Side-chain swaps in a minibinder against a bacterial nucleotide hydrolase

A methionine stood out at this site, a greasy side chain on a helix right beside an accessible strand. It belonged to our target, a bacterial oxidized purine nucleoside triphosphate hydrolase, and facing it was a minibinder of 71 residues.

The target sequence: MKISTLCFLLKEKEILLAMKKRGFGQGKWNGYGGKVENEEIKQGATREVREEIGVIIEKEKLQEAAVINFYMADNHFFECHVFLVQEWSGTPVETDEMKPQWFALDQVPFHDMWPADQMWIPIVLSGKKIKATVQFDETGTVIQKFKWEKWE

The starting binder: GKELTKEELKRVKEVILKYKDTDSDQVVYVDSKGDQTIINFNTKEITKIPKKGKIKYAFEAVGNNVTVKLL

Predicted starting complex, target first:
């Protein structure tokens, strides 16, 4: 089972996203996160944010918002744990890897994000905690299934 | 304009017919320009996301007939 984290930093009506400047996902906006290996999920989440933009988040300030399982056809690829964060220390800094930028919640740049994001991000931003499945077709060019349910 | 082109409409109808009887809530695909098209089977809406803005359409599917209307 491959596990990853994804954090979105929020203030009242804005969300802080990252432009990936190089590598896999270059040219796309996303949250902050990465692969979790040999550590607790929340520890991995805070570590990735600190590495990517220099912001320090206390684990207790991570609000679990979604767990999303990604498939290519019938093959499971990874499970992503999504957190919302409203409290942190430090000021986001641009690095060679990431350009942080604030967006109004009604101006999220979905065209320049991964296609699944517009399906689940609005649900999470509406205040729901969810479990979801994203299934790509065999070509990886069509999301043939998106399903979600409220996470109790 | 905001109307789907003939080619776009053909693809939308093909995707609707392919997935309408599955257990999927939504289907998404990306065209050669990077524009995303989302088909929501619960709301019966299509959302196209070009570089700027969003364009919404309603659809109905009855048998093999699919109709699409700009909202």
């Amino acid at each position: 089972m491959k596990i990853s984290t994804l954090c979105f930093l929020l203030k009242e009506k804005e969300i802080l996203l990252a432009m990936k400047k190089r590598g896999f996902g270059q040219g796309k906006w996303n949250g902050y996160g990465g692969k979790v290996e040999n550590e607790e999920i929340k520890q991995g989440a805070t570590r990735e944010v600190r590495e990517e933009i220099g912001v320090i988040i206390e684990k207790e300030k991570l609000q679990e918002a979604a767990v999303i399982n990604f498939y290519m056809a019938d093959n499971h690829f990874f499970e992503c744990h999504v957190f919302l964060v409203q409290e942190w220390s430090g000021t986001p800094v641009e690095t060679d890897e990431m350009k942080p930028q604030w967006f109004a919640l009604d101006q999220v740049p979905f065209h320049d994000m991964w296609p699944a994001d517009q399906m689940w991000i609005p649900i999470v931003l509406s205040g729901k905690k969810i479990k979801a499945t994203v299934q790509f077709d065999e070509t990886g060019t069509v999301i043939q299934k998106f399903k979600w349910e409220k996470w109790e | 304009g905001k109307e789907l082109t003939k080619e776009e409409l053909k693809r939308v109808k093909e995707v609707i017919l392919k997935y309408k009887d599955t257990d999927s809530d939504q289907v998404v695909y990306v065209d050669s320009k990077g524009d995303q098209t989302i088909i929501n089977f619960n709301t019966k809406e299509i959302t196209k996301i070009p570089k700027k803005g969003k364009i919404k359409y309603a659809f109905e599917a009855v048998g093999n007939n699919v109709t699409v209307k700009l909202l």

Every structure and every effect on binding here came from a prediction model, so take them as presumably reasonable guesses, with nothing measured.

That methionine was target Met119. At the start, the binder's first strand lay against it and made backbone hydrogen bonds to target Ile143 and Phe146. On one side, binder aspartates met target Lys145 and Lys147; on the other, the binder reached the target loop carrying His111 and Asp112. Each mutant was made from, and compared with, the best design so far, which I'll call the template.

1. We began with p.Lys51Glu, in a binder loop where the lysine rested against target His111 and formed a salt bridge with target Asp112. For binding to the target, the swap was predicted to be detrimental. The mutant could not be placed with confidence, so there were no new contacts to read, but a glutamate facing an aspartate would presumably turn attraction into repulsion.

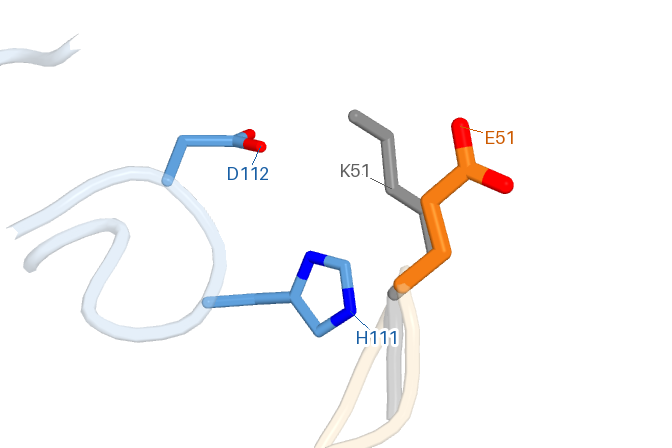
The p.Lys51Glu swap, with the old side chain in gray, the new one in orange, and target His111 and Asp112 in blue. The close-ups each come from a single predicted structure, whose polar contacts are dashed; the text goes by what most predictions agree on, which may be fewer bonds.

2. The swap p.Lys51Gln replaced the same lysine, beside target His111 and Asp112, with a neutral amide. It left the design a weaker binder in the prediction. Again no reliable arrangement emerged. Glutamine carries no negative charge, so losing the salt bridge may have been costly even without repulsion.

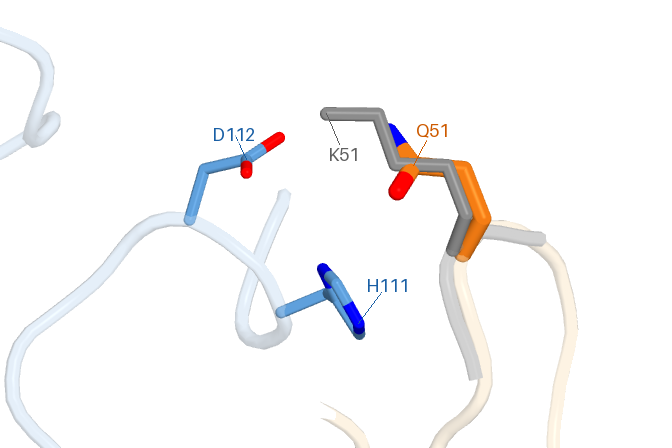
The p.Lys51Gln swap beside target His111 and Asp112.

3. On the binder's first strand, p.Val27Glu replaced a valine that leaned on target Gln144. Here's what it did: it lowered predicted affinity sharply. The binding geometry became uncertain. Valine's branched side chain favors a strand conformation, and glutamate may have unsettled the very segment that paired with the target.

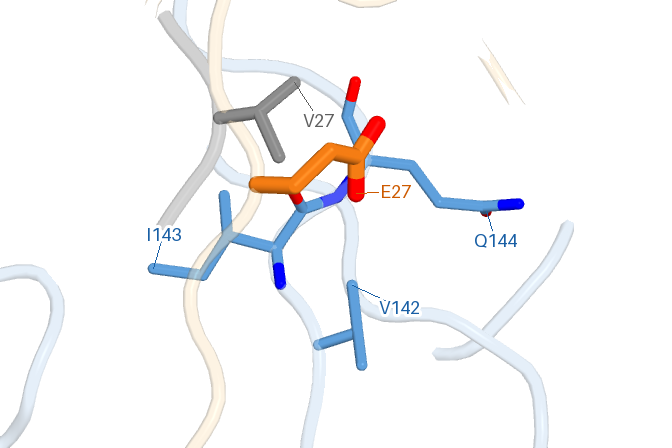
The p.Val27Glu swap with target Val142, Ile143 and Gln144.

4. With p.Lys51Thr, a short polar residue took the place of the binder lysine that reached target His111 and Asp112. Modelled engagement of the target waned. There was no trustworthy pose to inspect, but glutamate, glutamine and threonine all lacked the lysine's positive charge and long reach, which suggested that the link to target Asp112 mattered.

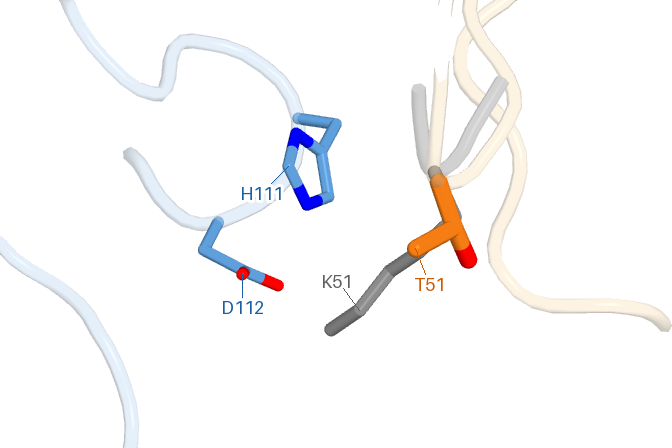
A close view of p.Lys51Thr with target His111 and Asp112.

5. Next came p.Asp23Leu, in the loop before the binder's first strand. The aspartate had a salt bridge to target Lys145 and a backbone hydrogen bond to target Lys147. Compared with the template, the swap produced much looser computed binding. The complex was too uncertain to interpret, though leucine plainly could not supply the negative charge that this lysine-rich patch probably favored.

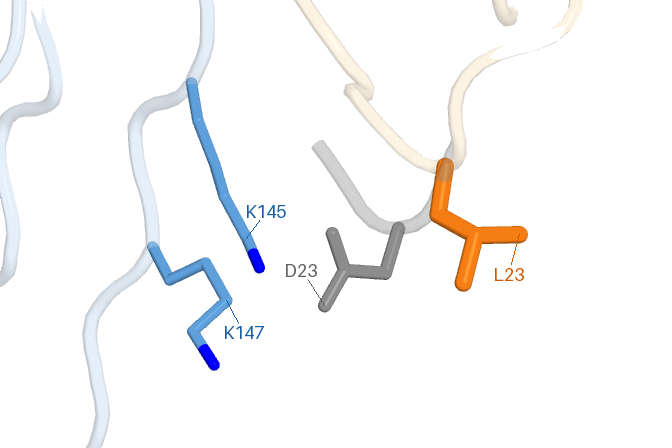
The p.Asp23Leu swap near target Lys145 and Lys147.

6. In the binder's third strand, p.Pro50Thr replaced a proline that only grazed target His111. For predicted binding, it was beneficial, and this mutant became the template. Threonine hardly touched the histidine either, and binder Gln36 lost its hydrogen bond to target Gln118, so the contacts did not explain the gain. Perhaps threonine simply suited a strand better than proline did.

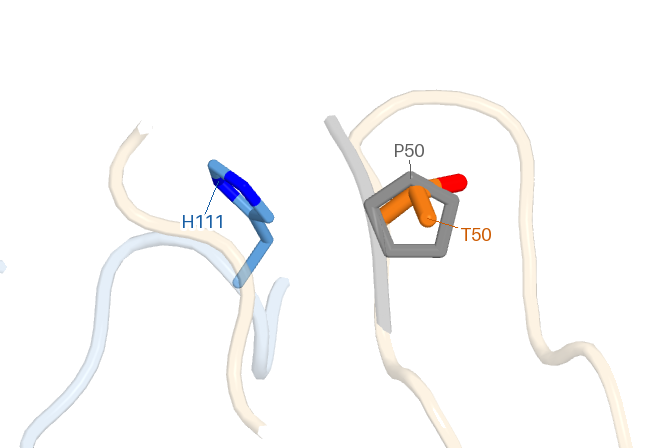
The p.Pro50Thr swap next to target His111.

7. The swap p.Tyr29Trp enlarged a ring on the binder's first strand that had only brushed target Thr141 and Val142. It left the design a weaker predicted binder. Tryptophan did settle against target Val142, so closer contact was no guarantee of improvement. Its larger ring may have been awkward to accommodate beside the paired strands.

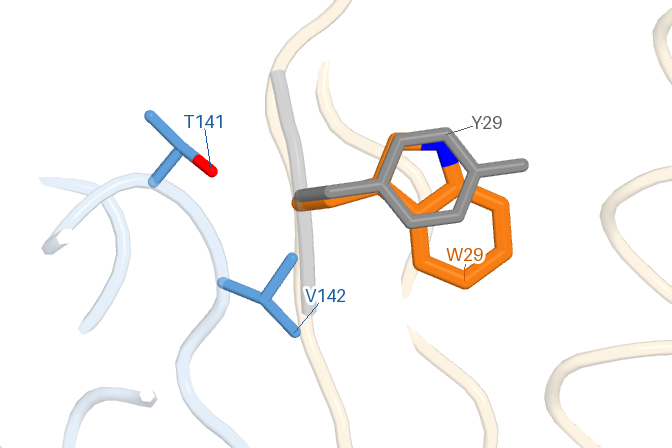
A close view of p.Tyr29Trp with target Thr141 and Val142.

8. Also on that strand, p.Gln26Thr shortened a binder side chain that lay against target Met119. Here's what the swap did: it raised computed affinity, and it was carried forward. Threonine kept the methionine contact, while binder Asp25 eased away from target Lys147. A compact, strand-favoring residue plausibly suited this greasy spot better than a long polar amide.

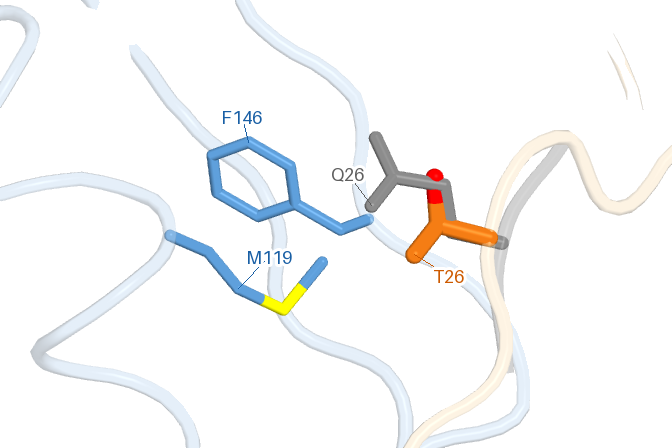
The p.Gln26Thr swap with target Met119 and Phe146.

9. Then p.Thr26Tyr exchanged that new threonine, resting on target Met119, for an aromatic residue. Engagement of the target by this mutant waned in the model. Tyrosine reached both target Met119 and Phe146, but binder Tyr19 lost a hydrogen bond to target Gln144. The bulky, rigid ring may have fitted this spot poorly despite its extra reach.

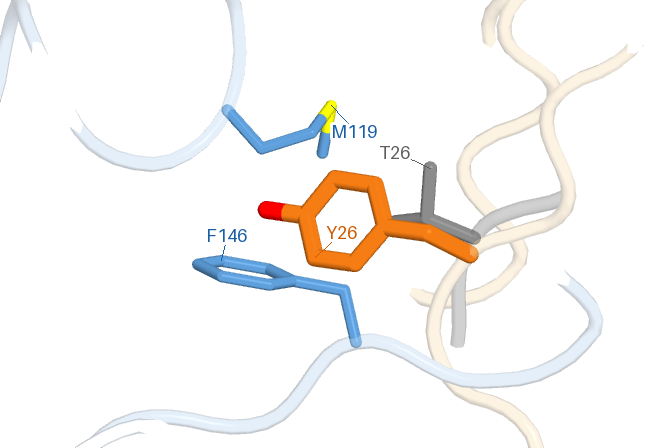
The p.Thr26Tyr swap beside target Met119 and Phe146.

10. One position earlier in the binder, p.Asp25Tyr replaced an aspartate that by now made only glancing contact with target Lys147. Set against the template, it produced far looser predicted binding. Tyrosine lay against that lysine, but the negative charge was gone. Charges attract over a distance, so the aspartate may have contributed more than its light touch implied.

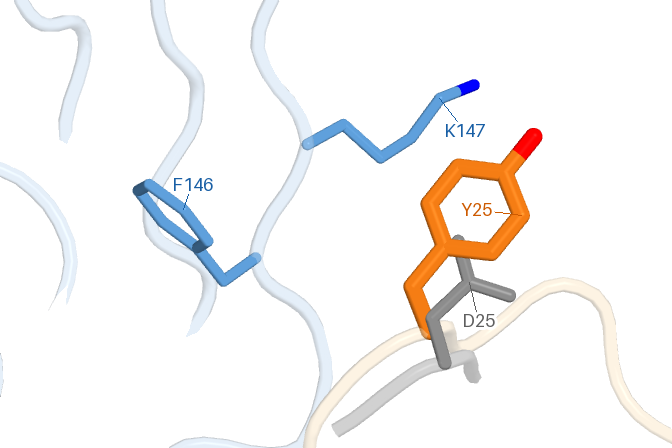
A close view of p.Asp25Tyr with target Phe146 and Lys147.

11. In the binder's first helix, p.Tyr19Arg replaced a tyrosine that both leaned on target Gln144 and hydrogen-bonded to it. For binding, the swap was computed to be severely detrimental. No dependable pose came back. Arginine gave up the aromatic ring and may also have brought an unwelcome positive charge toward the target's nearby lysines.

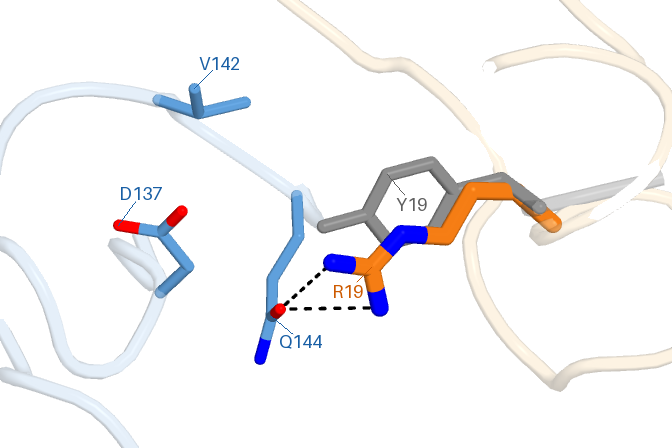
The p.Tyr19Arg swap with target Asp137, Val142 and Gln144.

12. The swap p.Val28Gly removed a side chain from the middle of the binder's first strand. The valine had touched target Met119 and Ile143, and shared a backbone hydrogen bond with the latter. The change left the design a stronger predicted binder, and the new template. Glycine kept that bond. Meanwhile binder Ser24 gained contact with target Lys145, and binder Ser24 and Asp25 both gained hydrogen bonds to the backbone of target Phe146. Glycine usually weakens a strand, but here removing bulk may have let the two chains seat more closely.

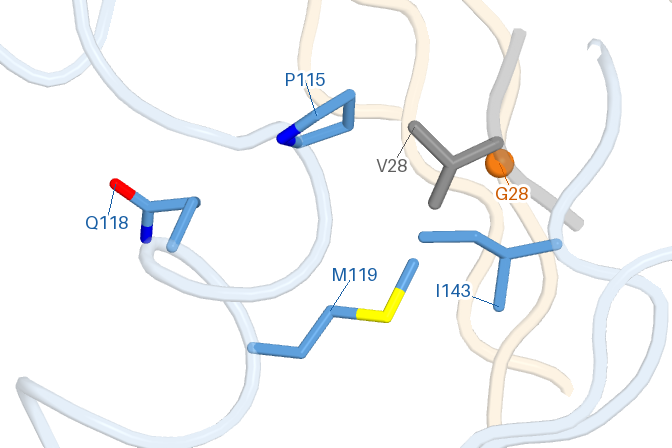
The p.Val28Gly swap among target Pro115, Gln118, Met119 and Ile143.

13. Farther along the binder strand, p.Val30Tyr replaced a valine that sat against target Pro115. Predicted engagement of the target fell steeply. Yet tyrosine retained the proline contact and added hydrogen bonds to target Lys28 and the backbone of target Met113. Those contacts did not account for the loss; possibly making room for the ring cost more than the new bonds repaid.

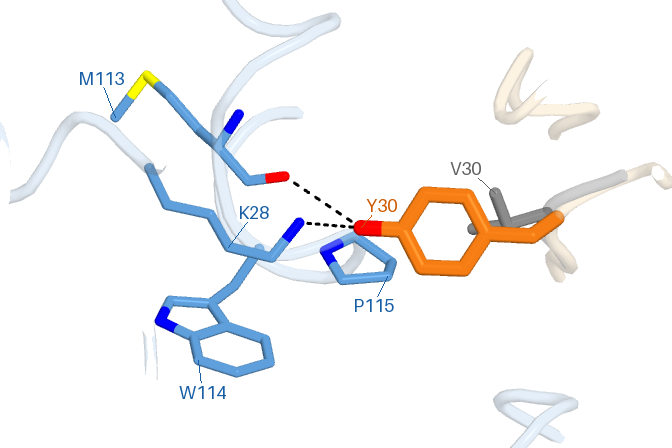
The p.Val30Tyr swap with target Lys28, Met113, Trp114 and Pro115.

14. With p.Tyr29Phe, the binder lost just a hydroxyl from a ring that now rested on target Val142. Compared with the template, this produced about equivalent modelled binding, and tyrosine stayed. Phenylalanine made the same contact, which suggested that the hydroxyl added little.

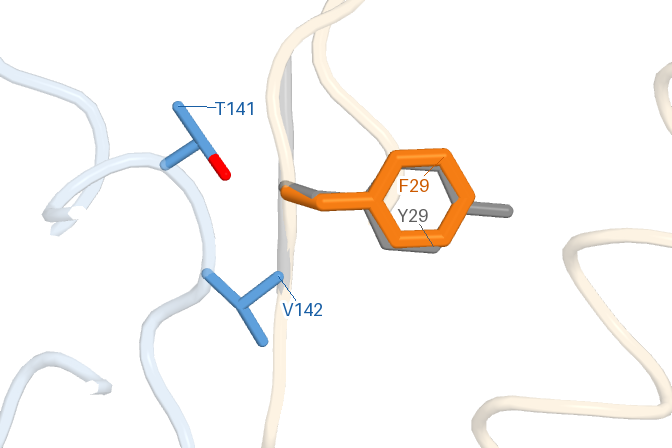
A close view of p.Tyr29Phe with target Thr141 and Val142.

15. The swap p.Val27Tyr put an aromatic ring in place of the binder valine lying against target Gln144. For binding to the target, it was predicted to be strongly detrimental. The model could not settle on a placement. Since charged glutamate and uncharged tyrosine had both fared badly, the likely requirement here was valine's small, branched shape.

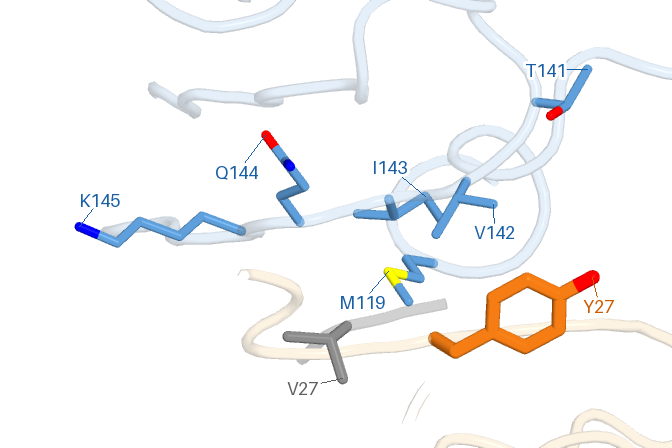
The p.Val27Tyr swap with target Met119 and the stretch from Thr141 to Lys145.

16. Then came p.Thr26Met. In this template, the binder threonine touched target Met119 and Phe146 and paired with the backbone of Phe146. The swap left the design a much stronger predicted binder, and it was kept. Methionine preserved those contacts, and binder Val30 gained a backbone hydrogen bond with target Thr141, although binder Tyr19 lost its hydrogen bond to target Gln144. A flexible, nonpolar chain probably moulded to this patch in a way that polar glutamine, short threonine and rigid tyrosine could not.

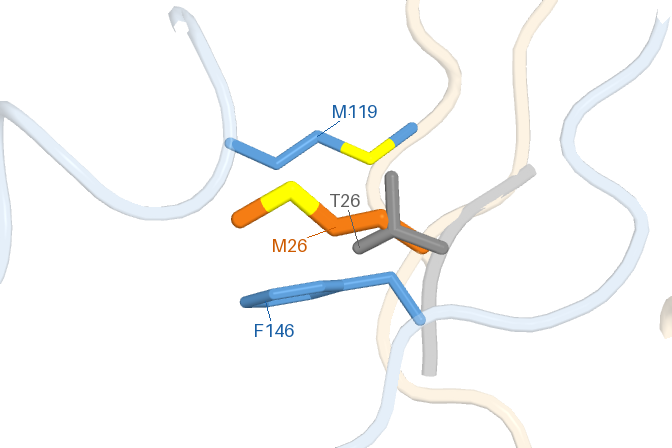
The p.Thr26Met swap beside target Met119 and Phe146.

17. On the binder's second strand, p.Ile38Leu moved the branch point of a side chain in contact with target Met119. Here's what that did: it kept expected affinity about unchanged, so isoleucine remained. Leucine leaned on target Gln118 instead, apparently trading one contact on the target helix for another of similar worth.

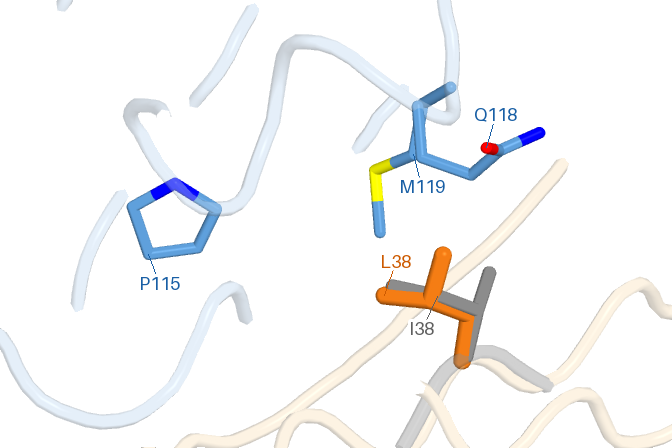
The p.Ile38Leu swap with target Pro115, Gln118 and Met119.

18. The swap p.Tyr29Phe came up again, now in the template carrying Met26, where the binder tyrosine still lay against target Val142. Modelled engagement of the target persisted essentially unchanged, and the template stood. Phenylalanine again held the valine contact, so the hydroxyl seemed dispensable in this background too.

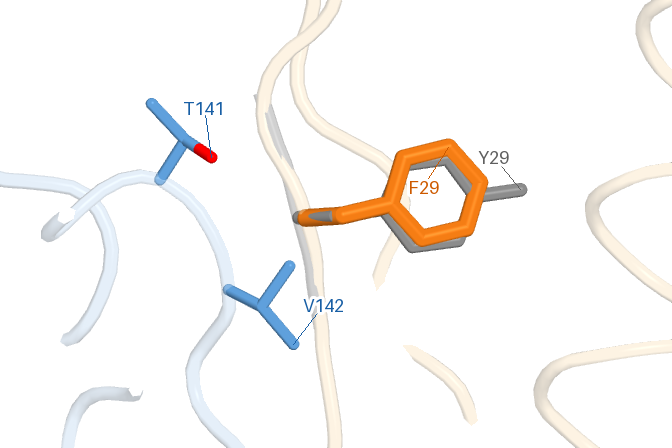
The p.Tyr29Phe swap next to target Thr141 and Val142.

The best design overall was therefore p.Gln26Met+p.Val28Gly+p.Pro50Thr, with position 26 having passed through threonine on the way. Its predicted binding was far better than that of the starting design, and its interface was modelled with confidence.

The final binder: GKELTKEELKRVKEVILKYKDTDSDMVGYVDSKGDQTIINFNTKEITKITKKGKIKYAFEAVGNNVTVKLL

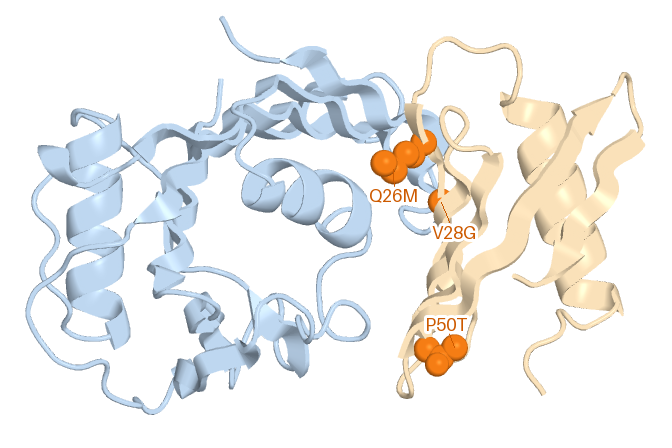
The whole final complex, with the target in pale blue, the binder in pale orange, and the side chains that differ from the start as orange spheres.

So what did this target want from a binder? Above all, the predictions favored a strand paired closely with its own, with binder positions 25, 26, 28 and 30 bonding backbone to backbone between target Thr141 and Phe146. Along that binder strand they favored flexible, nonpolar methionine at 26, against target Met119 and Phe146, compact valines at 27 and 30, and glycine over valine at 28.

Around that core, they favored matched charges: aspartates at binder positions 23 and 25 for target Lys145 and Lys147, and lysine at binder position 51 for target Asp112. Elsewhere in the binder, they preferred tyrosine to arginine at 19 and threonine to proline at 50, while accepting tyrosine or phenylalanine at 29 and isoleucine or leucine at 38. The things to avoid, by these predictions, were giving up those charge pairs, placing glutamate at 27, and loading the pairing strand with bigger rings, whether tyrosine at 25, 26, 27 or 30 or tryptophan at 29, even where the ring made new contacts.